Client: My target is dynein light chain from Ditylenchus: MYLKSCDYKVIEAEIFLSTVEDRTLQAICDLAWMALQKFSQPTDMAAFLKENCDQSFGASWQCIVGKTFGSFVSVDCANMLNFRIGKTVFLLYKTYSEDEFQVIKSSVRSIKI

My starting antibody Fv is: VH: QVQLKESGPGLVAPSQSLSITCTVSGFSLTKYDVNWVRQPPGKGLEWLGMIHLFGSTDYNSALKSRLSISKDNSKSQVFLKMNSLHTDDTARYYCARDFIFSLLYWGQGTTLTVSS VL: DIQMTQSPASLSASVGETVTITCRASGNIGDYLAWYQQKQGKSPQLLVYYADFLADGVPSRFSGSGSGTQYSLKINSLQPEDFGSYYCQHYGVNLFTFGGGTKLEIK

Computed backbone of the complex, before any changes:
């Protein structure tokens, strides 16, 4: 899949898995490309993608971003994407919206053992 | 609630400099880009430039030699400066916060008149 | 730099009609296109982003379409409150470009 670039540079997204319509797939890959340009931390990229996917495609999206990770997930309805842009891998999937869901952003802390 | 408000001098003589302040609330300048757009009376919108969340700037190429955009994140303020004003710079000046490839939140704008 | 050519420059239509405004880019813009409405004396308001996504609170009679170099805004069943000016806008990486505008007058 080719990403549309406003500076006329063609950027490629490698699609590992997609269960969404082609229009939705293209939009999410374009958002991922924008996230890579705006942020340096994977957690910020994931938050950006989740927020924009919730607004554009309905709640509730989940997003994992990293260089290397394993995943094995169950979803109620298939709206699932797994793809790579450069060295960065993206996993997105939609779950049913729940009023009690909380968005929890990861943080680093230390405990003395 | 997201808000942007422009304030400027209103009237300036030709060849002088313009300074307009955009004061924002309801969001952090470290998380969103802010753009400047102007509109001459009875005419269309013209993008002037932006300051990115990381502090870098980009400008309309036709105006780049005369423009400077800066910000103070702690004061929630973005500044537009323009040198060597002409009567053609008479316009309403807006600041706006970015959204997905677009501009969602706009200030009400402030009018600048350049007249001798 | 991408140039945006918006047409028509002005348009008159009656309440209840359907109108279409077009925006042509000088090169492929990858659906990085928005539409704005500006009522007289007011700030612009976002209608459509990413070519065909409707902004929150915008009536469903507005729709965007197109791809590549040509994009359209359609207003079904025109209402009296729809008069004003309409602008397309392209997002280039670190660059925004507006079309010249379309003035919509209601007969």
């Amino acid at each position: 899949m080719y990403l549309k670039s406003c500076d006329y540079k063609v950027i490629e997204a490698e699609i590992f898995l997609s269960t969404v319509e082609d229009r939705t797939l293209q939009a999410i890959c374009d958002l991922a490309w924008m996230a890579l340009q705006k942020f340096s931390q994977p957690t910020d990229m994931a938050a950006f993608l989740k927020e924009n996917c919730d607004q554009s495609f309905g709640a509730s999206w989940q997003c994992i971003v990293g260089k290397t990770f394993g995943s094995f997930v169950s979803v109620d309805c298939a709206n699932m994407l797994n793809f790579r842009i450069g060295k960065t891998v993206f996993l997105l999937y939609k779950t049913y919206s729940e009023d009690e869901f909380q968005v929890i952003k990861s943080s680093v802390r230390s405990i003395k053992i | 609630q997201v808000q942007l408000k422009e304030s400027g001098p209103g009237l300036v003589a030709p060849s002088q400099s313009l300074s307009i302040t955009c004061t924002v609330s309801g969001f952090s300048l470290t998380k969103y880009d802010v753009n400047w757009v102007r509109q001459p009376p009875g005419k269309g919108l013209e993008w002037l430039g932006m300051i990115h969340l990381f502090g870098s700037t980009d400008y309309n190429s036709a105006l780049k030699s005369r423009l400077s955009i800066s910000k103070d994140n702690s004061k929630s303020q973005v500044f537009l400066k323009m040198n060597s004003l002409h009567t053609d710079d008479t316009a309403r000046y807006y600041c706006a916060r970015d959204f997905i490839f677009s501009l969602l939140y706009w200030g009400q704008g402030t009018t600048l008149t350049v007249s001798s | 730099d991408i140039q945006m050519t918006q047409s028509p420059a002005s348009l008159s239509a009656s309440v209840g009609e359907t109108v279409t405004i077009t925006c042509r880019a000088s090169g492929n813009i990858g659906d990085y296109l928005a539409w704005y409405q500006q009522k007289q004396g007011k700030s612009p308001q976002l209608l459509v982003y990413y070519a065909d996504f409707l902004a929150d609170g915008v009536p469903s009679r507005f729709s965007g379409s197109g791809s590549g170099t040509q994009y359209s805004l359609k207003i079904n069943s025109l209402q009296p409150e729809d008069f004003g000016s309409y602008y397309c806008q392209h997002y280039g990486v670190n660059l925004f470009t507006f079309g010249g505008g379309t003035k919509l007058e209601i007969k």

Where does it sit?

Consultant: On a mostly helical surface, where hydrophobic A27, L31, M34 and F57 lie among charged R23, D30 and K38. Binder residues are marked VH or VL, target residues are unmarked, and each chain is numbered sequentially. Every structure and binding effect here is computed, not measured.

Client: VL D31 forms a salt bridge with R23, and VL V93 grazes C6 and Q37. With VL D31→S + VL V93→D, is binding tightened or loosened?

Consultant: Loosened, by the look of the prediction. No reliable pose emerges, though losing the salt bridge may contribute.

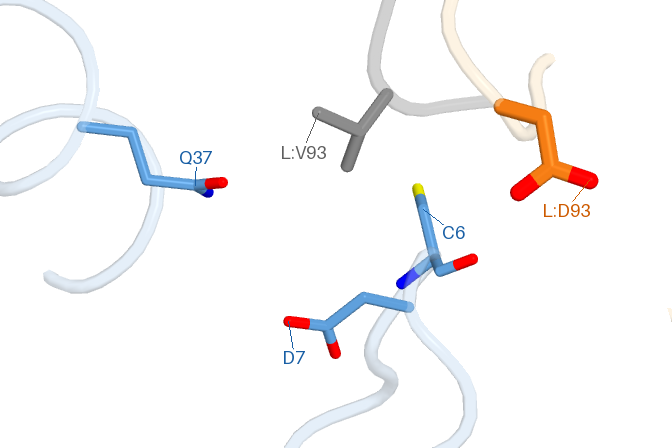
VL V93→D near C6, D7 and Q37, with the old side chain gray, the new orange and target residues blue. Throughout, dashed lines are the polar contacts of just the one model drawn; only those that persist from model to model count as bonds in the text.

Client: VH D33 pairs with K38, VH F99 touches Q55, and VL F53 rests against S56 and F57. Is the binder improved by VH D33→E + VH F99→T + VL F53→H?

Consultant: It appears not; predicted binding worsens sharply. Without a dependable pose, the cause stays open.

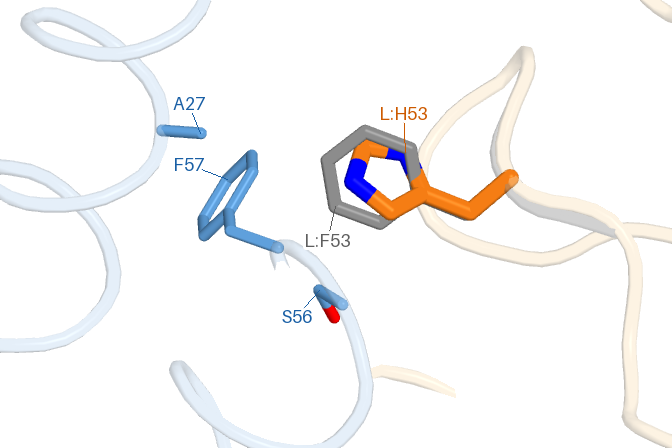
VL F53→H, overlaid on the earlier pose, beside A27, S56 and F57.

Client: In CDR-H3, VH I100 touches L31 and N52, while VH L104 has no stable contact. Tighter or looser after VH I100→F + VH L104→K?

Consultant: Much tighter, as modelled, so this becomes the current lead. VH F100 spans A27, L31, S56 and F57, while VH K104 finds no steady partner. The larger ring probably fills the hydrophobic patch better, though neither replacement is tested alone.

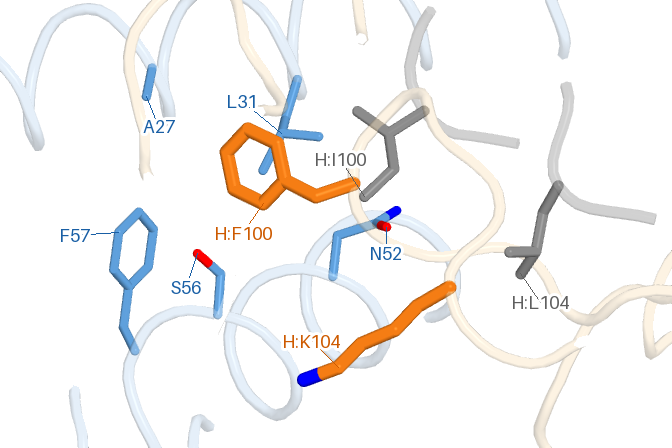
VH I100→F + VH L104→K, with A27, L31, S56 and F57.

Client: VL Y32 now touches D30; VL G30 and VL G92 lack lasting contacts. Could you check whether VL G30→T + VL Y32→F + VL G92→D gives the target a stronger partner?

Consultant: Yes, a stronger predicted partner, and all three carry forward. VL T30 meets K4, VL F32 covers D30, L31 and M34, and VL D92 brushes C6. VH H52 also gains a hydrogen bond to K38. Broader packing may explain the gain.

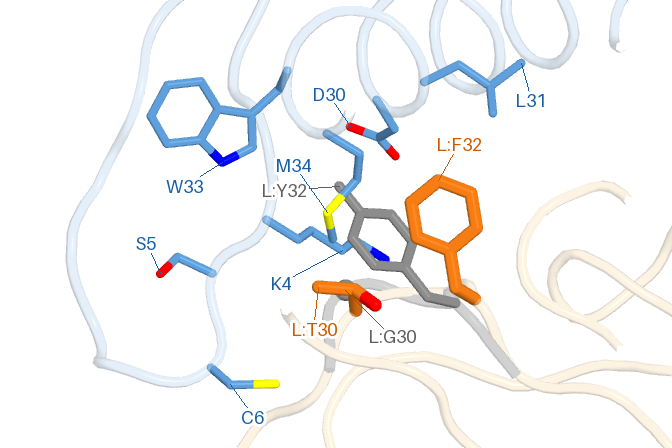
VL Y32→F + VL G30→T near K4, D30, L31 and M34.

Client: VH F100 contacts A27, L31, N52, S56 and F57; VL F53 meets R23, A27 and F57; VL D56 grazes Q55. How does VH F100→Y + VL F53→L + VL D56→E stack up against the current lead?

Consultant: Far behind in predicted binding, with no trustworthy pose. The hydrophobic patch may dislike an added hydroxyl or a lost ring.

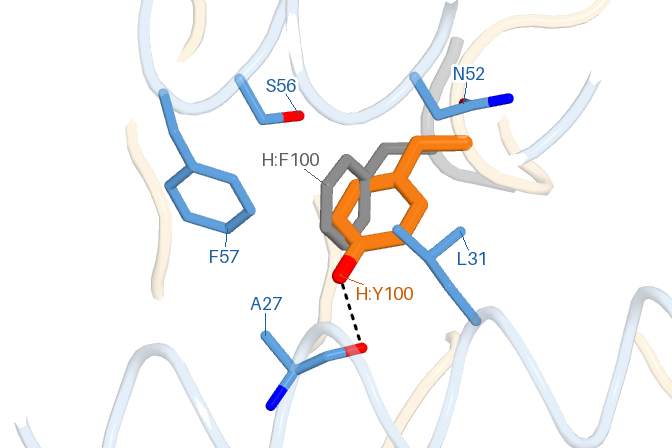
VH F100→Y among A27, L31, N52, S56 and F57.

Client: VH Y32 hydrogen-bonds to E51, VH F54 lies against F39 and D44, and VL F53 sits as before. Is binding preserved, improved or reduced following VH Y32→R + VH F54→G + VL F53→H?

Consultant: Reduced, computationally. VH R32 and VH R97 form salt bridges with E51, but VH G54 loses contact and VL H53 keeps only F57. Lost packing seemingly outweighs the new charge pairs.

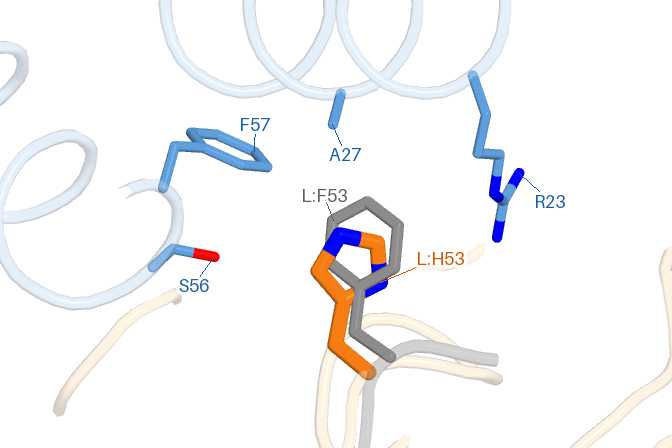
VL F53→H beside R23, A27 and F57.

Client: VH F99 touches Q55 and S56, VL T30 touches K4, and VL V93 skims M34 and Q37. Does VH F99→D + VL T30→W + VL V93→Y tighten or loosen binding?

Consultant: It is predicted to loosen it greatly. VL W30 keeps K4, and VL Y93 adds packing and hydrogen bonds to W33 and the K4 backbone. However, VH D99 hardly reaches the target and its loop neighbours lose contacts, which may cost more.

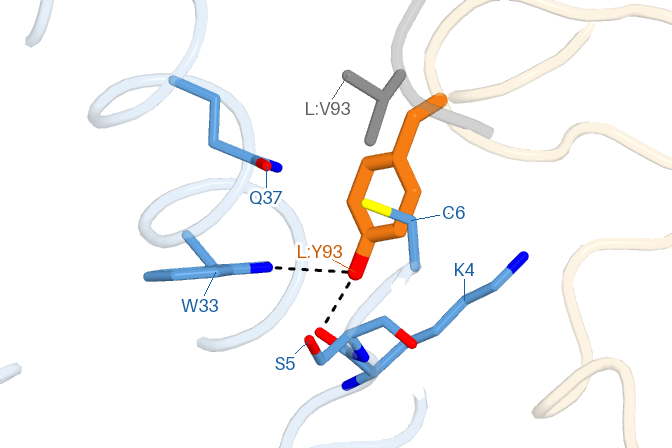
VL V93→Y near K4, C6, W33 and Q37.

Client: VH R97 brushes Q55, and VH F100 covers the patch around L31. Does VH R97→T + VH F100→L improve the binder?

Consultant: It appears not; modelled binding is far worse. VH T97 loses touch, and VH L100 retains only L31 and S56. Leucine is hydrophobic but probably too small here.

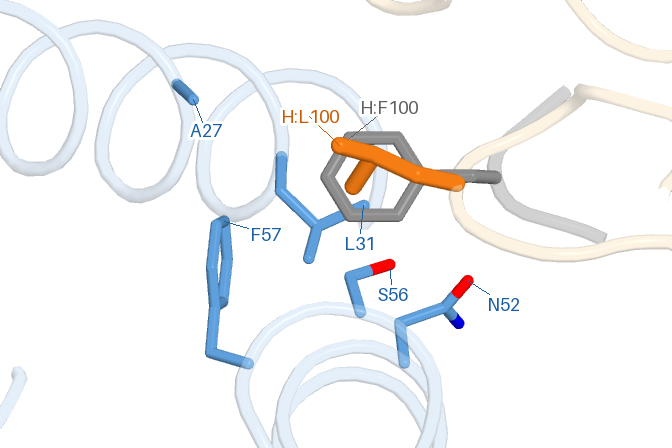
VH F100→L with A27, L31, N52, S56 and F57.

Client: VL Y50, in CDR-L2, lies against R23, A27 and D30, hydrogen-bonding to D30 and, through backbone, R23. VH F99 meets Q55 and S56; VL G27 grazes Y8. Tighter or looser after VH F99→G + VL G27→V + VL Y50→L?

Consultant: Much looser, by prediction. The pose is uncertain, but removing two interface rings is a plausible cause.

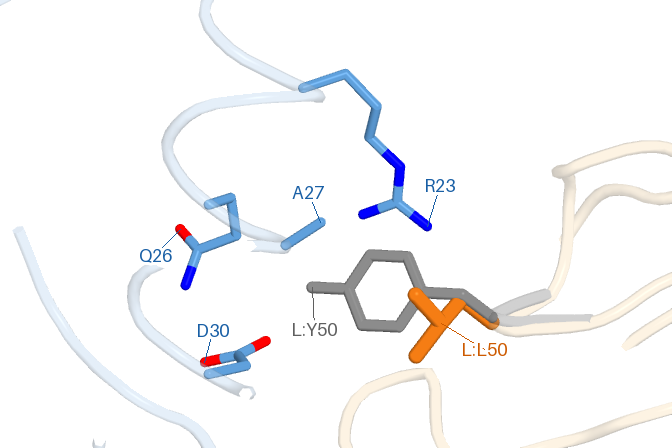
VL Y50→L, overlaid on the earlier pose, near R23, A27 and D30.

Client: VH H52 hydrogen-bonds to K38, VH F54 touches F39 and D44, and VL V93 skims M34 and Q37. Does VH H52→Q + VH F54→N + VL V93→D make a stronger partner?

Consultant: Yes, stronger as computed, and this variant becomes the current lead. None of the new residues holds a steady contact. The benefit may be indirect: VH K31 gains a salt bridge with D44, VH D98 gains one with K38, and VH L53 settles against K38.

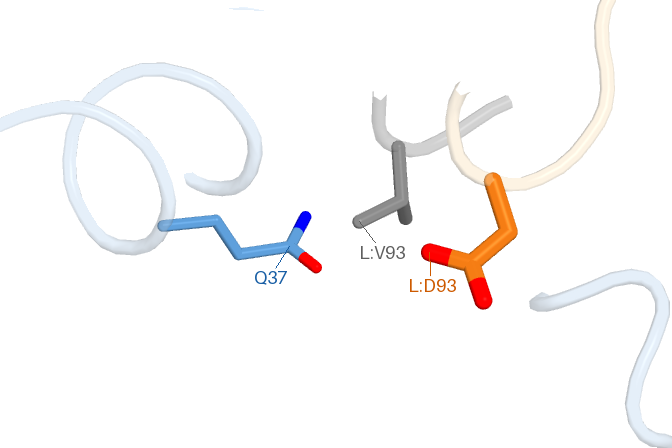
VL V93→D beside Q37.

Client: VH D98 has that bridge, and framework residue VL Y49 hydrogen-bonds to S56. How does VH D98→L + VL Y49→S compare with the current lead?

Consultant: Behind it in expected binding. VH L98 reaches M34, while VL S49 falls short of the target. Contacts gained elsewhere apparently fail to cover the losses.

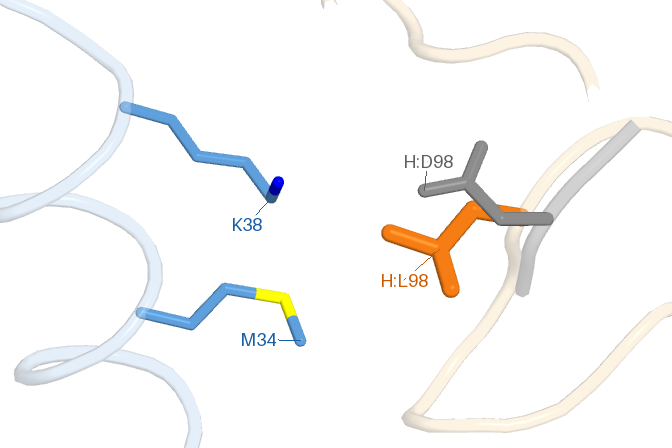
VH D98→L near M34 and K38.

Client: In CDR-L1, VL I29 has no stable contact and VL D31 pairs with R23. Is binding preserved, improved or reduced following VL I29→L + VL D31→I?

Consultant: Greatly reduced, in the prediction. VL L29 grazes D7, and VL I31 touches R23 without pairing its charge. The lost bridge or a shifted loop could be responsible.

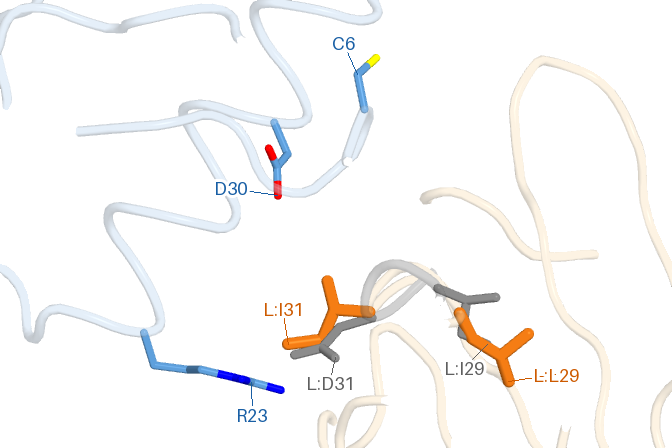
VL D31→I + VL I29→L with C6, R23 and D30.

Client: VH F99 touches Q55, VL Y50 holds R23, A27 and D30, and VL D92 lacks a steady partner. With VH F99→W + VL Y50→N + VL D92→S, is binding tightened or loosened?

Consultant: Loosened severely, as modelled, and no convincing pose results. Asparagine may be too short to stand in for tyrosine.

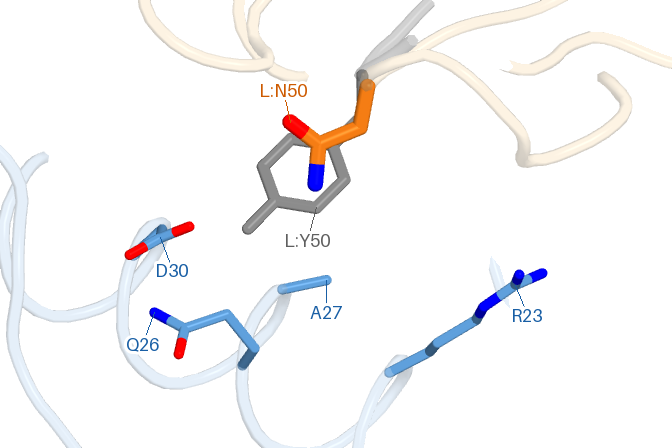
VL Y50→N beside R23, A27 and D30.

Client: VH D33 pairs with K38 and VL D52 with R23, near VL Y50's bond to D30. Is the binder improved by VH D33→V + VL Y50→E + VL D52→W?

Consultant: It appears not; computed binding drops steeply. VH V33 barely reaches K38, VL W52 rests on R23, and VL E50 touches A27 with its charge close to D30. Repulsion and lost salt bridges probably combine.

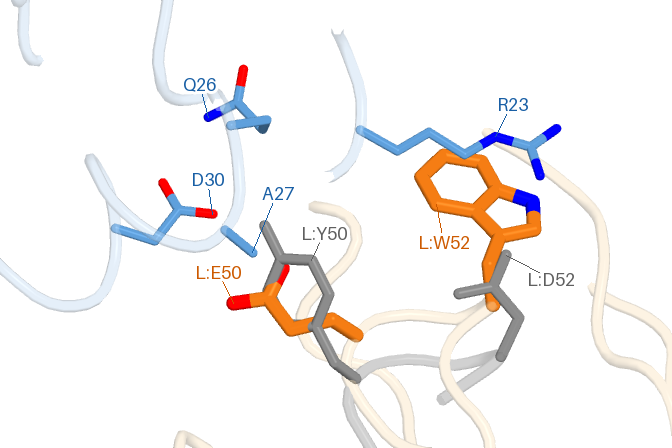
VL Y50→E + VL D52→W near R23, A27 and D30.

Client: VH K31, VH D98 and VL D31 form salt bridges with D44, K38 and R23, respectively. Tighter or looser after VH K31→S + VH D98→S + VL D31→Y?

Consultant: Neither, really, by prediction, so the current lead stays. Those bridges vanish, but VL Y31 lies against R23, and VH Q52 and VL N94 gain hydrogen bonds to K38, perhaps compensating.

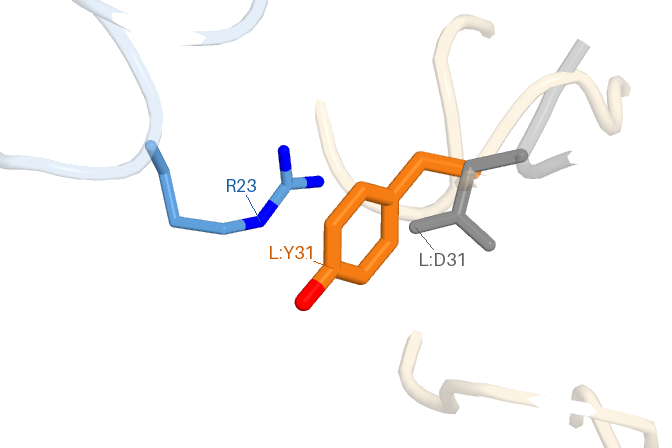
VL D31→Y beside R23.

Client: VH F100 covers A27, L31 and S56, VL F32 touches D30, and VL I29 has no lasting contact. Does VH F100→Y + VL I29→K + VL F32→Y give a stronger partner?

Consultant: No, a much weaker predicted one. VH Y100 hydrogen-bonds to the A27 backbone and VL Y32 to D30, while VL K29 finds no partner. These contacts don't explain the drop; burying hydroxyls or disturbing CDR-L1 with lysine might.

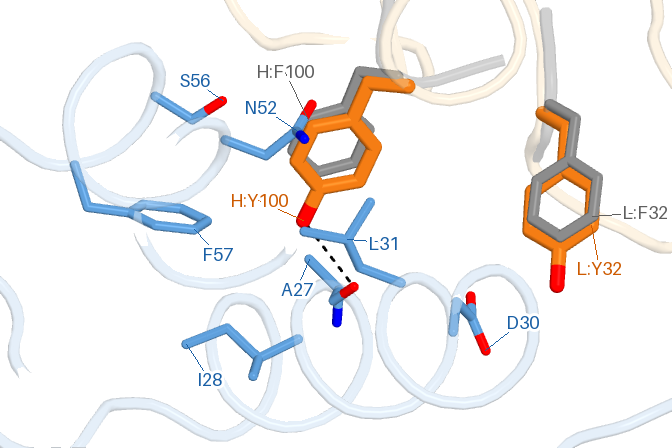
VH F100→Y + VL F32→Y among A27, D30, L31 and S56.

Client: Which design comes out best overall?

Consultant: The one carrying VH H52→Q + VH F54→N + VH I100→F + VH L104→K + VL G30→T + VL Y32→F + VL G92→D + VL V93→D. Its interface is confidently modelled, and its predicted binding is far better than the start's: VH: QVQLKESGPGLVAPSQSLSITCTVSGFSLTKYDVNWVRQPPGKGLEWLGMIQLNGSTDYNSALKSRLSISKDNSKSQVFLKMNSLHTDDTARYYCARDFFFSLKYWGQGTTLTVSS VL: DIQMTQSPASLSASVGETVTITCRASGNITDFLAWYQQKQGKSPQLLVYYADFLADGVPSRFSGSGSGTQYSLKINSLQPEDFGSYYCQHYDDNLFTFGGGTKLEIK

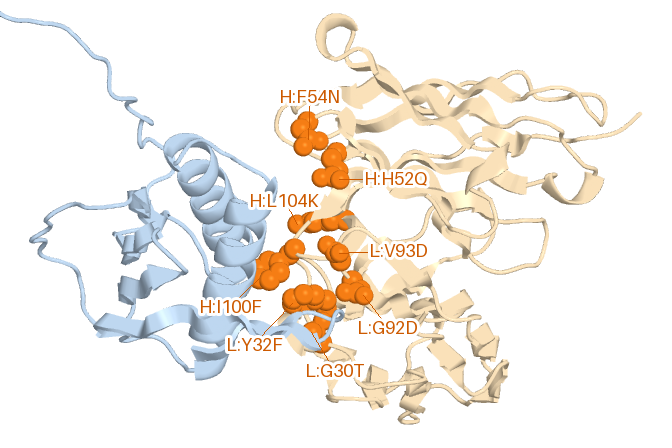
The final complex, target pale blue and binder pale orange, with changed side chains as orange spheres.

Client: What does this target want from a binder?

Consultant: The predictions favor an aromatic core: phenylalanine at VH 100 over A27 and L31, tyrosine at VL 50 bonding to D30, and VL F53 against F57. VH F99 covers Q55, VL Y49 meets S56, and VH F101, VL F32 and VL Y91 line D30 and M34.

Around that core they favor acids facing basic residues: VH D33 and VH D98 at K38, VL D31 and VL D52 at R23. Some of those bridges appear replaceable when other contacts step in.

Because replacements come in groups, individual blame is uncertain. Still, the predictions argue against shrinking the core rings, putting tyrosine at VH 100, placing an acid beside D30, altering VL I29, or assuming that extra hydrogen bonds mean a better design.